Biochemist: How does a small protein hold on to a helical surface where greasy side chains lie among charged ones? It has to cover the hydrocarbon without burying charges that would be better off in water.

Structural biologist: That is the problem posed by our target, a bacterial four helix bundle protein. All structures and outcomes here come from computational comparisons of modelled complexes, and none is measured.

Biochemist: The target sequence is: MSVIVSKRKISSMQFYKTARDLRRDVTKMLEQMFCDESKFCYSRGLEYYIQTRILDLLGNMMEAIVSANEIYPTTTEEVTQRKLLQNKSIGCVCNLENELEYLVDLYPEKIRQVIMFVDVIDHEKKLLRRWKQSNSKILKTIQGK

The starting minibinder, 76 residues long, is: MRRRRGRESSAAENPRQLRYVERALEERRGVPEAVMDALERVNSRTAHRIVRLLRRYGASSFLIRLAERYIKYYLD

Modelled complex:
Amino acid sequence: MSVIVSKRKISSMQFYKTARDLRRDVTKMLEQMFCDESKFCYSRGLEYYIQTRILDLLGNMMEAIVSANEIYPTTTEEVTQRKLLQNKSIGCVCNLENELEYLVDLYPEKIRQVIMFVDVIDHEKKLLRRWKQSNSKILKTIQGK
Amino acid sequence: MRRRRGRESSAAENPRQLRYVERALEERRGVPEAVMDALERVNSRTAHRIVRLLRRYGASSFLIRLAERYIKYYLD
């Protein structure tokens, strides 16, 4: 039996920790942003829709990260599947940016809260892209290079 | 000839939009001076945070789009 050294390092990597913290913190922002019972309501369906979109993107981001991390590729096809999941996580972060811009389009005063996430979102995108590039070494090892 | 910190010296320098903010996108760090001056005049913590982020990260597309929205809603 052998322990895969890269698995342990990936599990402790900043791309996972940063993504988890991003999801937690955006979720808390949404909770505070739309938790005002003094409001009518007539716009509650829209608030719910936007929250659902953002929460789904964050959940899908985490799902793609965890699923990619659980692939221990021994074939070229497994490397490809790993890369597709890593790309999905990056796409979820980019779509999160788009949804946050839309949130600000609809509720301009919320920019004060949204701007707080620029640093961590930029950082997470960089970390995920670096993680995706790790497949080049793995592929060479599989192909005997 | 040494290219600037744009990574790519290709002459696609002017598909960038003619708006004051987006004209500097090709430089990655270039936000028009007028945009920075306008944000500094607002005298709010949000505007100052946007200025600090623009100086630090340059013209990331997400940050530029947020800055444009702030300008539209608070300086127009």

How do they meet?

Structural biologist: The binder's third and fourth helices lie across the target's hydrophobic Leu100, Val104, Ile111, Val114, Ile115, Val118 and Ile121, which are bordered by the acidic Glu97, Glu101, Asp105, Asp119 and Asp122. Each step mutates the reference, meaning the best binder so far, and is judged against it.

Biochemist: What do Y57W, F62I and L66P do together?

Structural biologist: They score below the reference, with no reliable binding pose. Originally the binder's Tyr57 hydrogen-bonds to target Asp119, Phe62 covers a patch including Leu100, Val118 and Ile121, and Leu66 rests on Val114 and Ile115. Proline probably disrupts the fourth helix, but the three mutations cannot be separated.

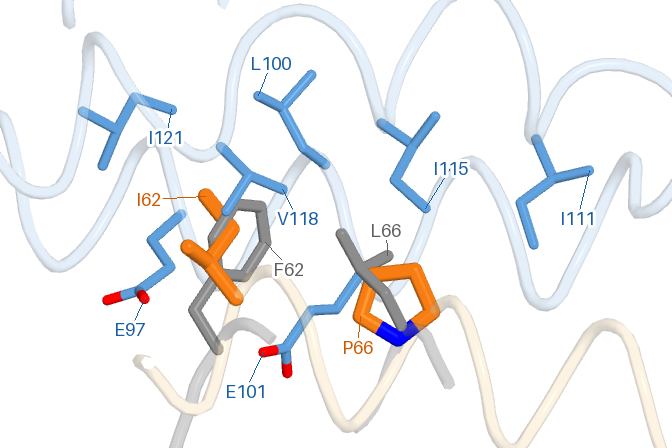
F62I and L66P near target Leu100, Ile115, Val118 and Ile121, with old side chains gray, new ones orange and target residues blue. Throughout, dashed lines are the polar contacts of just the one model drawn; the description keeps to bonds found in a majority of the models.

Biochemist: And L66A alone?

Structural biologist: Computed binding goes down, and the placement is again uncertain. Alanine suits a helix, so the likelier trouble is that its methyl group cannot fill the space leucine occupies against the target's Val114 and Ile115.

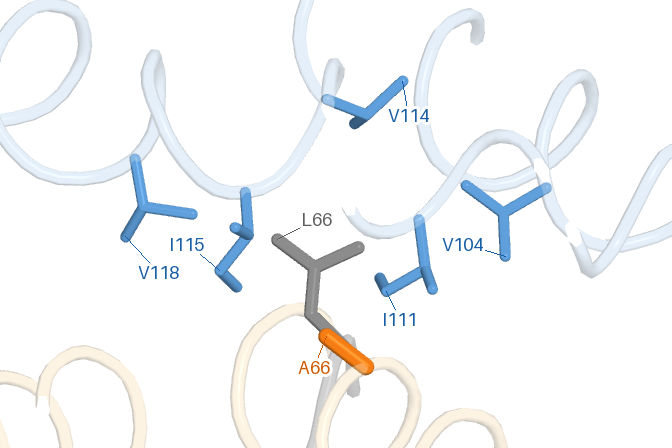
L66A beside target Ile111, Val114 and Ile115.

Biochemist: What about R69H?

Structural biologist: It scores about level, so the reference stays. The binder's Arg69, on the fourth helix, forms salt bridges with target Glu101 and Asp105 and touches Val104. Histidine still touches all three and hydrogen-bonds to Glu101, while binder Arg56 picks up a bridge to target Asp119. The original bridges seem replaceable.

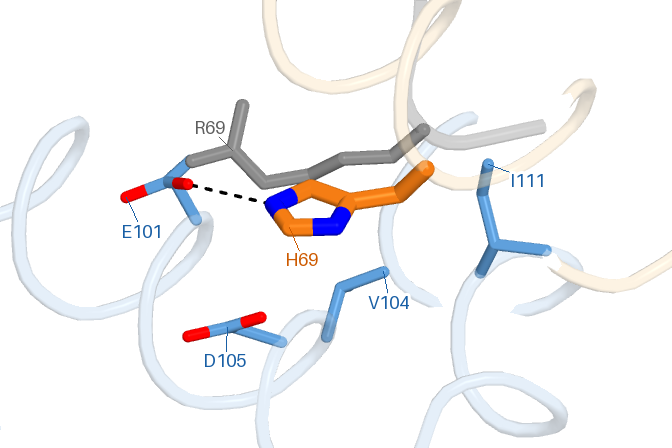
R69H with target Glu101, Val104 and Asp105.

Biochemist: Does E8N make a difference?

Structural biologist: Computed binding is essentially unchanged. The mutation removes a charge from a loop near the binder's N-terminus, where neither side chain has a lasting contact with the target.

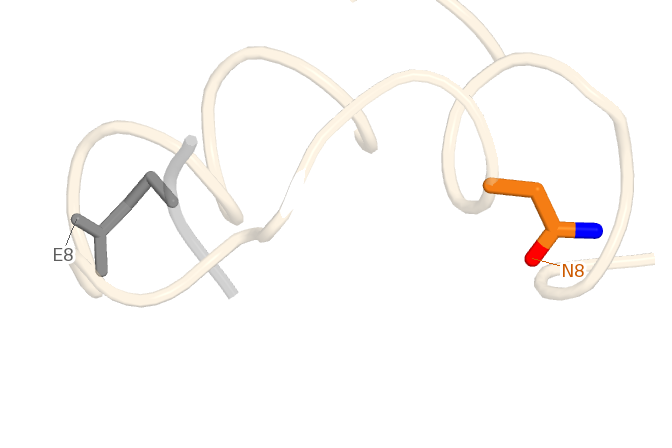
E8N, with the old binder superimposed on the new pose and no target residue near enough to show.

Biochemist: How does M36F fare?

Structural biologist: It scores much like the reference and is not kept. On the binder's second helix, neither methionine nor phenylalanine engages the target, so the ring adds no interface.

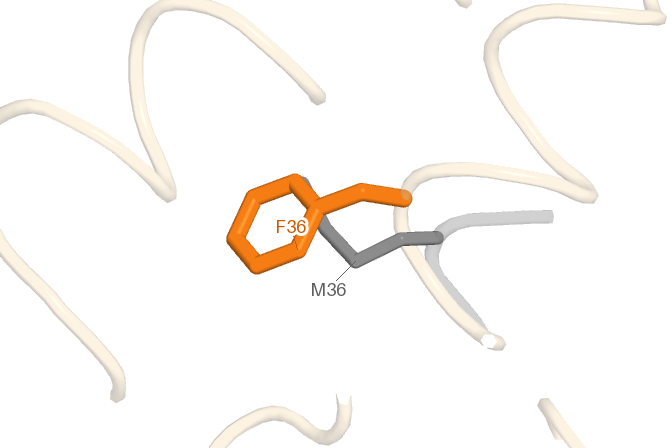
M36F, with no target residue close enough to draw.

Biochemist: What happens with Y70K?

Structural biologist: It is predicted to diminish binding, and no dependable pose emerges. The binder's Tyr70, on the fourth helix, lays its ring against target Ile111. Lysine offers a thin chain with a charged tip, presumably a poor cover for that hydrocarbon.

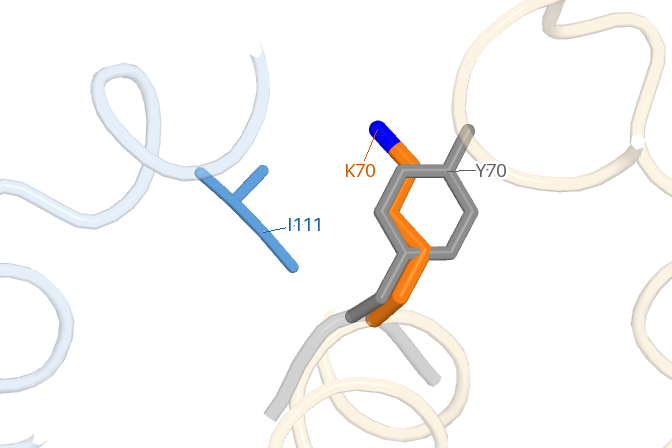
Y70K next to target Ile111.

Biochemist: Suppose three methionines go in: L66M, R69M and Y73M.

Structural biologist: Computed binding falls, leaving the arrangement in doubt. This alters the binder's Leu66 at target Val114 and Ile115, removes Arg69's salt bridges, and takes Tyr73's ring off target Pro108. Flexible methionines may fit less snugly, though no single mutation can be blamed.

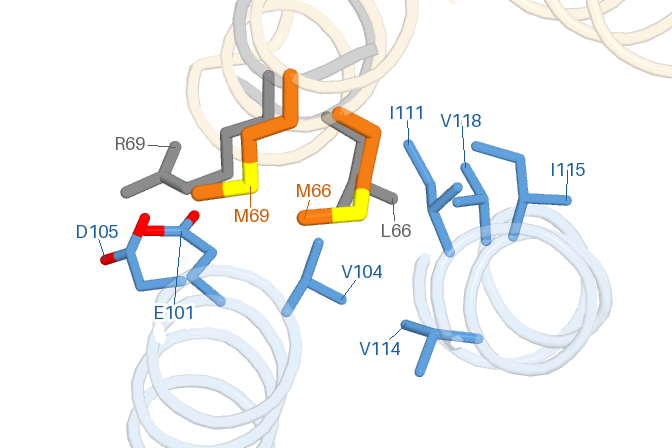
L66M and R69M near target Glu101, Asp105, Val114 and Ile115.

Biochemist: And L53V with R69K and Y70D?

Structural biologist: That variant scores below the reference and has no trustworthy pose. The binder's Leu53, on the third helix, shrinks where it meets target Ile115 and Val118, while lysine preserves Arg69's charge. Aspartate replaces the ring on target Ile111, which resembles the Y70K result, but the valine could contribute too.

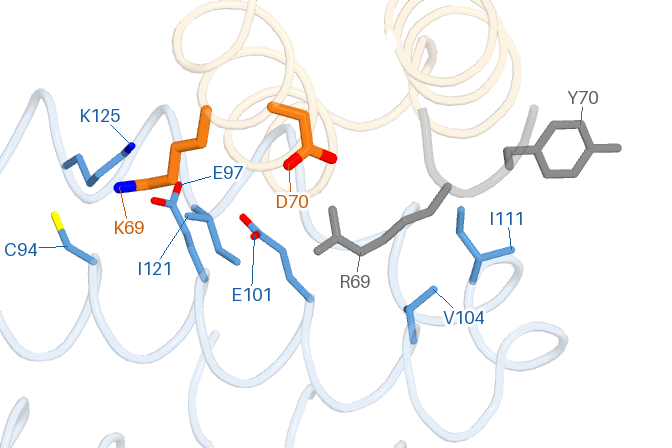
R69K and Y70D, with the variant overlaid on the earlier pose, alongside target Glu101, Val104 and Ile111.

Biochemist: What does a larger side chain do, as in L66F?

Structural biologist: Computed binding goes down, and the binder has no settled position. Since both alanine and phenylalanine do worse than leucine, I infer that the space against the target's Val114 and Ile115 selects for size and shape as well as greasiness.

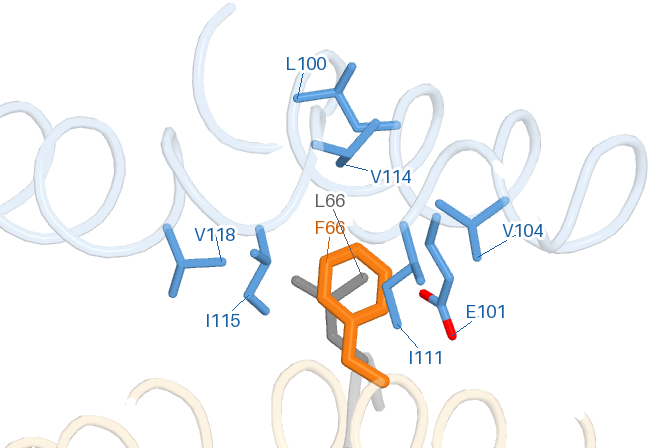
L66F among target Val104, Val114, Ile115 and Val118.

Biochemist: How about I50V, R65L and R69Q?

Structural biologist: Together they are predicted to diminish binding, with no convincing complex. The binder's Ile50, on the third helix, loses a methyl group where it meets target Ile115. Both fourth-helix arginines also go, and with them the bridges to target Glu101 and Asp105. Leaving that acidic edge without either partner may be costly.

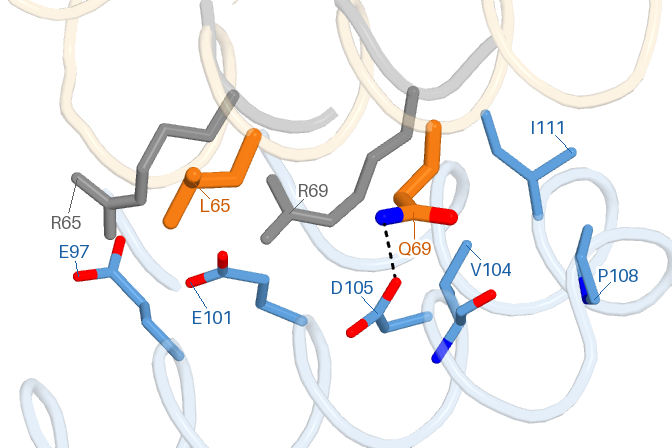
R65L and R69Q facing target Glu97, Glu101 and Asp105.

Biochemist: What comes of A59D?

Structural biologist: It scores far above the reference and replaces it. Position 59 lies in the loop between the binder's third and fourth helices, and neither alanine nor aspartate steadily touches the target. Elsewhere, binder Ser60 gains a hydrogen bond to target Asp122 and Tyr73 gains one to Asp105, while Tyr57 loses its bond to Asp119. Aspartate may organize the loop, but the contacts do not fully explain so large a gain.

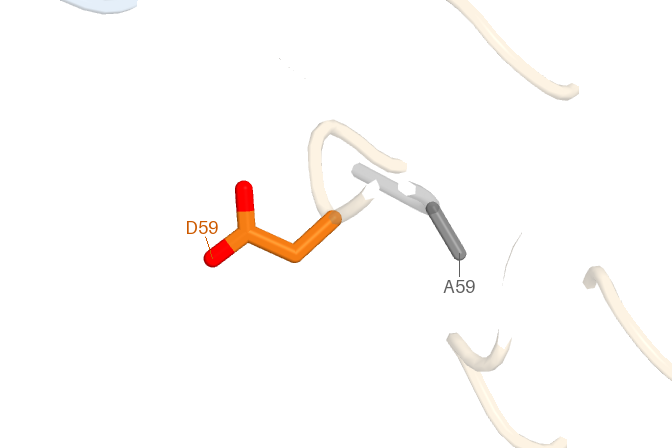
A59D, with no target residue within drawing distance.

Biochemist: With Asp59 in place, what do I50V, F62M and R69E do?

Structural biologist: Computed binding drops sharply, and the pose becomes unreliable. Besides trimming the binder's Ile50, this takes Phe62's ring off target Leu100, Val118 and Ile121 and puts a negative charge beside target Glu101 and Asp105. Lost packing and repulsion are both plausible causes.

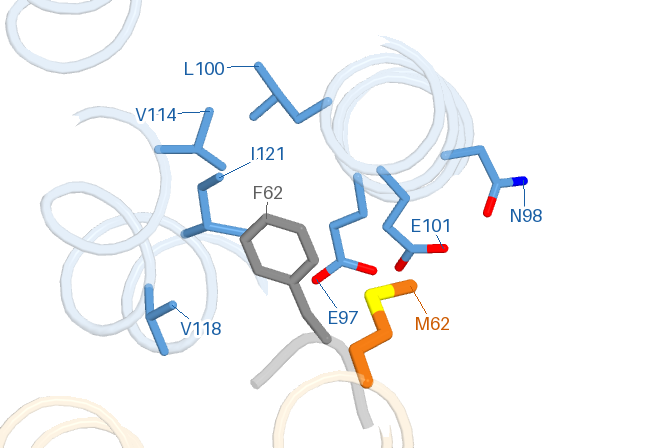
F62M, with the variant placed on the earlier pose, near target Leu100, Val118 and Ile121.

Biochemist: And I50V with Y57R and Y70F?

Structural biologist: This combination is predicted to boost binding and becomes the reference. The binder's Tyr57 merely leans on target Asp119, whereas Arg57 forms salt bridges with both Asp119 and Asp122. Binder Val50 contacts target Ile111 in place of Ile115, and Phe70 keeps a ring on Ile111. Binder Leu66 trades target Ile115 for Glu101 and Val104, and Arg49 comes near the like-charged target Arg112. The new bridges are an appealing explanation, but the credit belongs to the set.

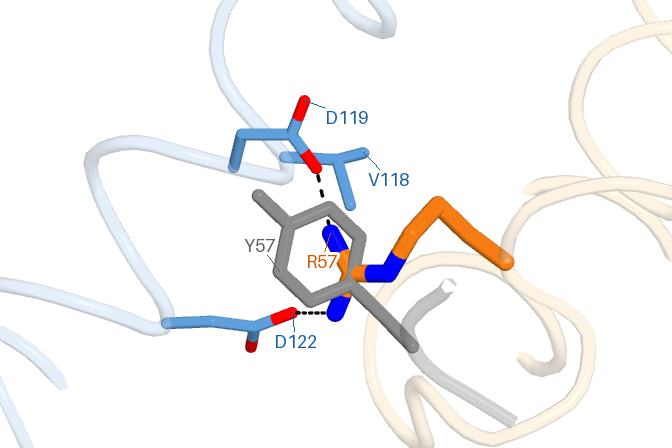
Y57R beside target Val118, Asp119 and Asp122.

Biochemist: What is the effect of R69A?

Structural biologist: It scores about the same and is not adopted. The binder loses this position's salt bridges to target Glu101 and Asp105, while alanine touches Val104 and Asp105. As with histidine, the charge looks dispensable, perhaps because exposed ion pairs gain little over contact with water.

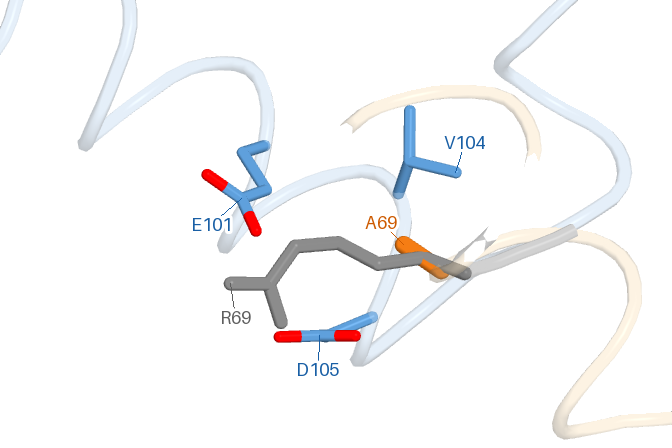
R69A opposite target Glu101, Val104 and Asp105.

Biochemist: And the arginine one turn away, with R65Y?

Structural biologist: Computed binding goes down. In this reference the binder's Arg65 bridges to target Glu97 and Glu101. Tyrosine lies against Glu101 and Asp105 and hydrogen-bonds to the latter, while binder Val50 and Leu66 shift toward target Ile115. Apparently these contacts do not make up for the lost charge pairing.

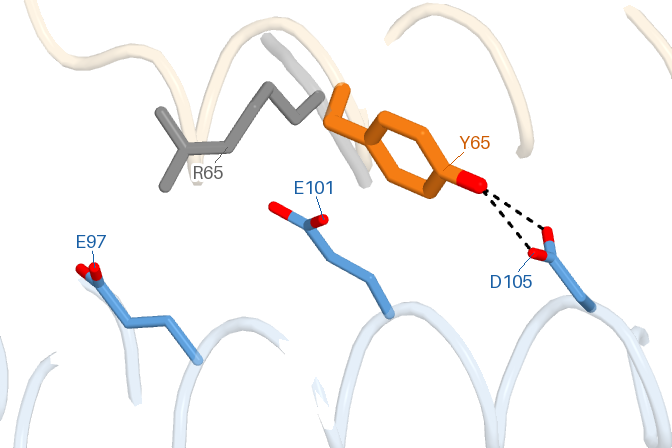
R65Y with target Glu97, Glu101 and Asp105.

Biochemist: What about T46D, F62L and R69A?

Structural biologist: They score far below the reference, without a credible pose. R69A alone is neutral, so suspicion falls on the other two. The binder's Thr46, on the third helix, touches target Arg112 and here acquires a charge, while leucine offers less surface than Phe62 to target Leu100, Val118 and Ile121. Either could be responsible.

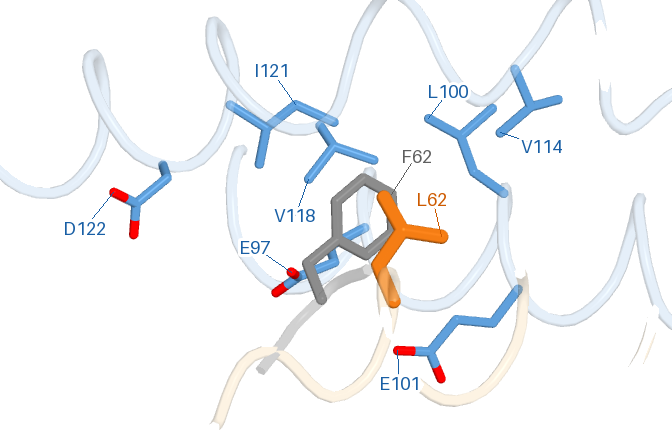
F62L near target Leu100, Val118 and Ile121.

Biochemist: Does V42I change anything?

Structural biologist: Computed binding goes up, and this variant is the new reference. Neither side chain, on the binder's second helix, keeps contact with the target. Binder Tyr74 gains a hydrogen bond to target Glu109, and Leu66 leaves Val104. The extra methyl may adjust the binder's own packing, though the contacts do not establish the cause.

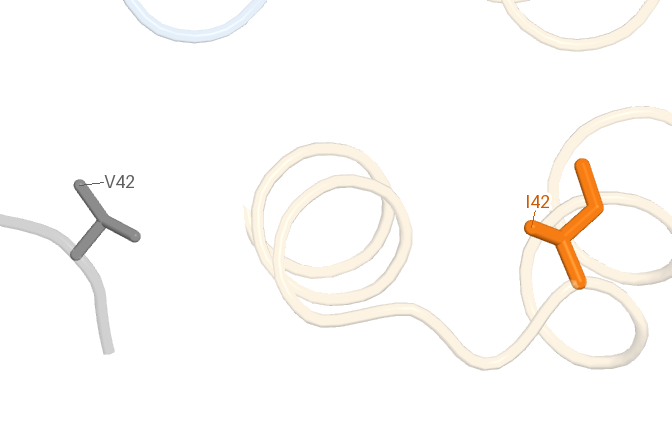
V42I, with the old binder overlaid on the new pose and no target residue near enough to appear.

Biochemist: And S60R?

Structural biologist: It is predicted to diminish binding greatly. The binder's Ser60 hydrogen-bonds from the loop to target Asp122, whereas arginine finds no steady partner. Binder Arg57 also loses its bridge to target Asp119, and Thr46 its bond to Glu109, despite a new bridge from Asp59 to target Lys125. A short hydroxyl side chain seems to fit here, and positive charge is no substitute.

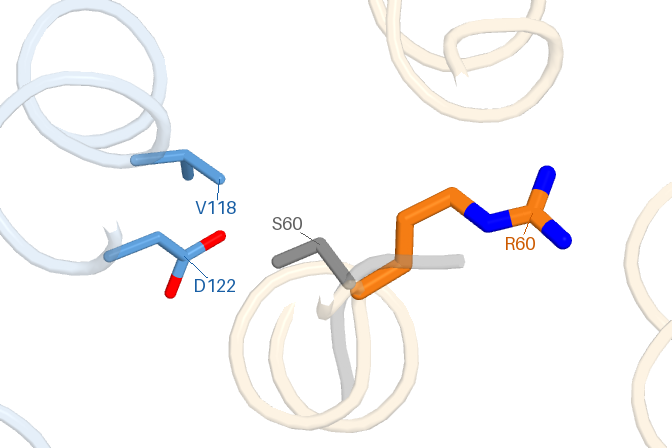
S60R beside target Val118 and Asp122.

Biochemist: Which design comes out best?

Structural biologist: The one carrying V42I, I50V, Y57R, A59D and Y70F. It scores far above the start, and its interface is confidently predicted.

Its sequence is: MRRRRGRESSAAENPRQLRYVERALEERRGVPEAVMDALERINSRTAHRVVRLLRRRGDSSFLIRLAERFIKYYLD

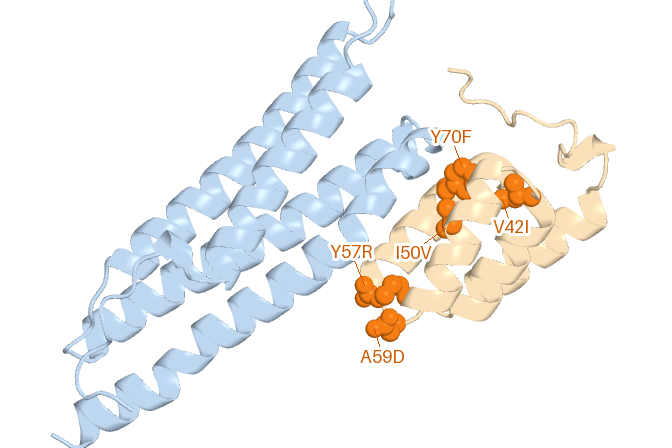
The whole final complex, with the target pale blue, the binder pale orange and side chains that differ from the start as orange spheres.

Biochemist: So what does this target want from a binder?

Structural biologist: The predictions favor a closely fitted hydrophobic center. That means binder Leu66 against target Val114, an aromatic ring at 70 over Ile111 and Pro108, and Leu53 on Ile115 and Val118. Binder Phe62, covering target Leu100, Val118 and Ile121, also looks worth keeping, although it and Leu53 change only alongside other mutations.

At the acidic border, they favor binder Arg65 facing target Glu97 and Glu101, and Ser60 bonding to Asp122. Arg57 paired with target Asp119 and Asp122 is supported as part of a combination, while position 69 tolerates histidine or alanine. The binder's Asp59 and Ile42 raise computed binding without steady target contacts, so supporting positions deserve attention too.

The modelled results argue against shrinking or enlarging the binder's Leu66, putting a charge at 70, swapping Arg65 for tyrosine, or replacing Ser60 with arginine simply because an acid lies nearby.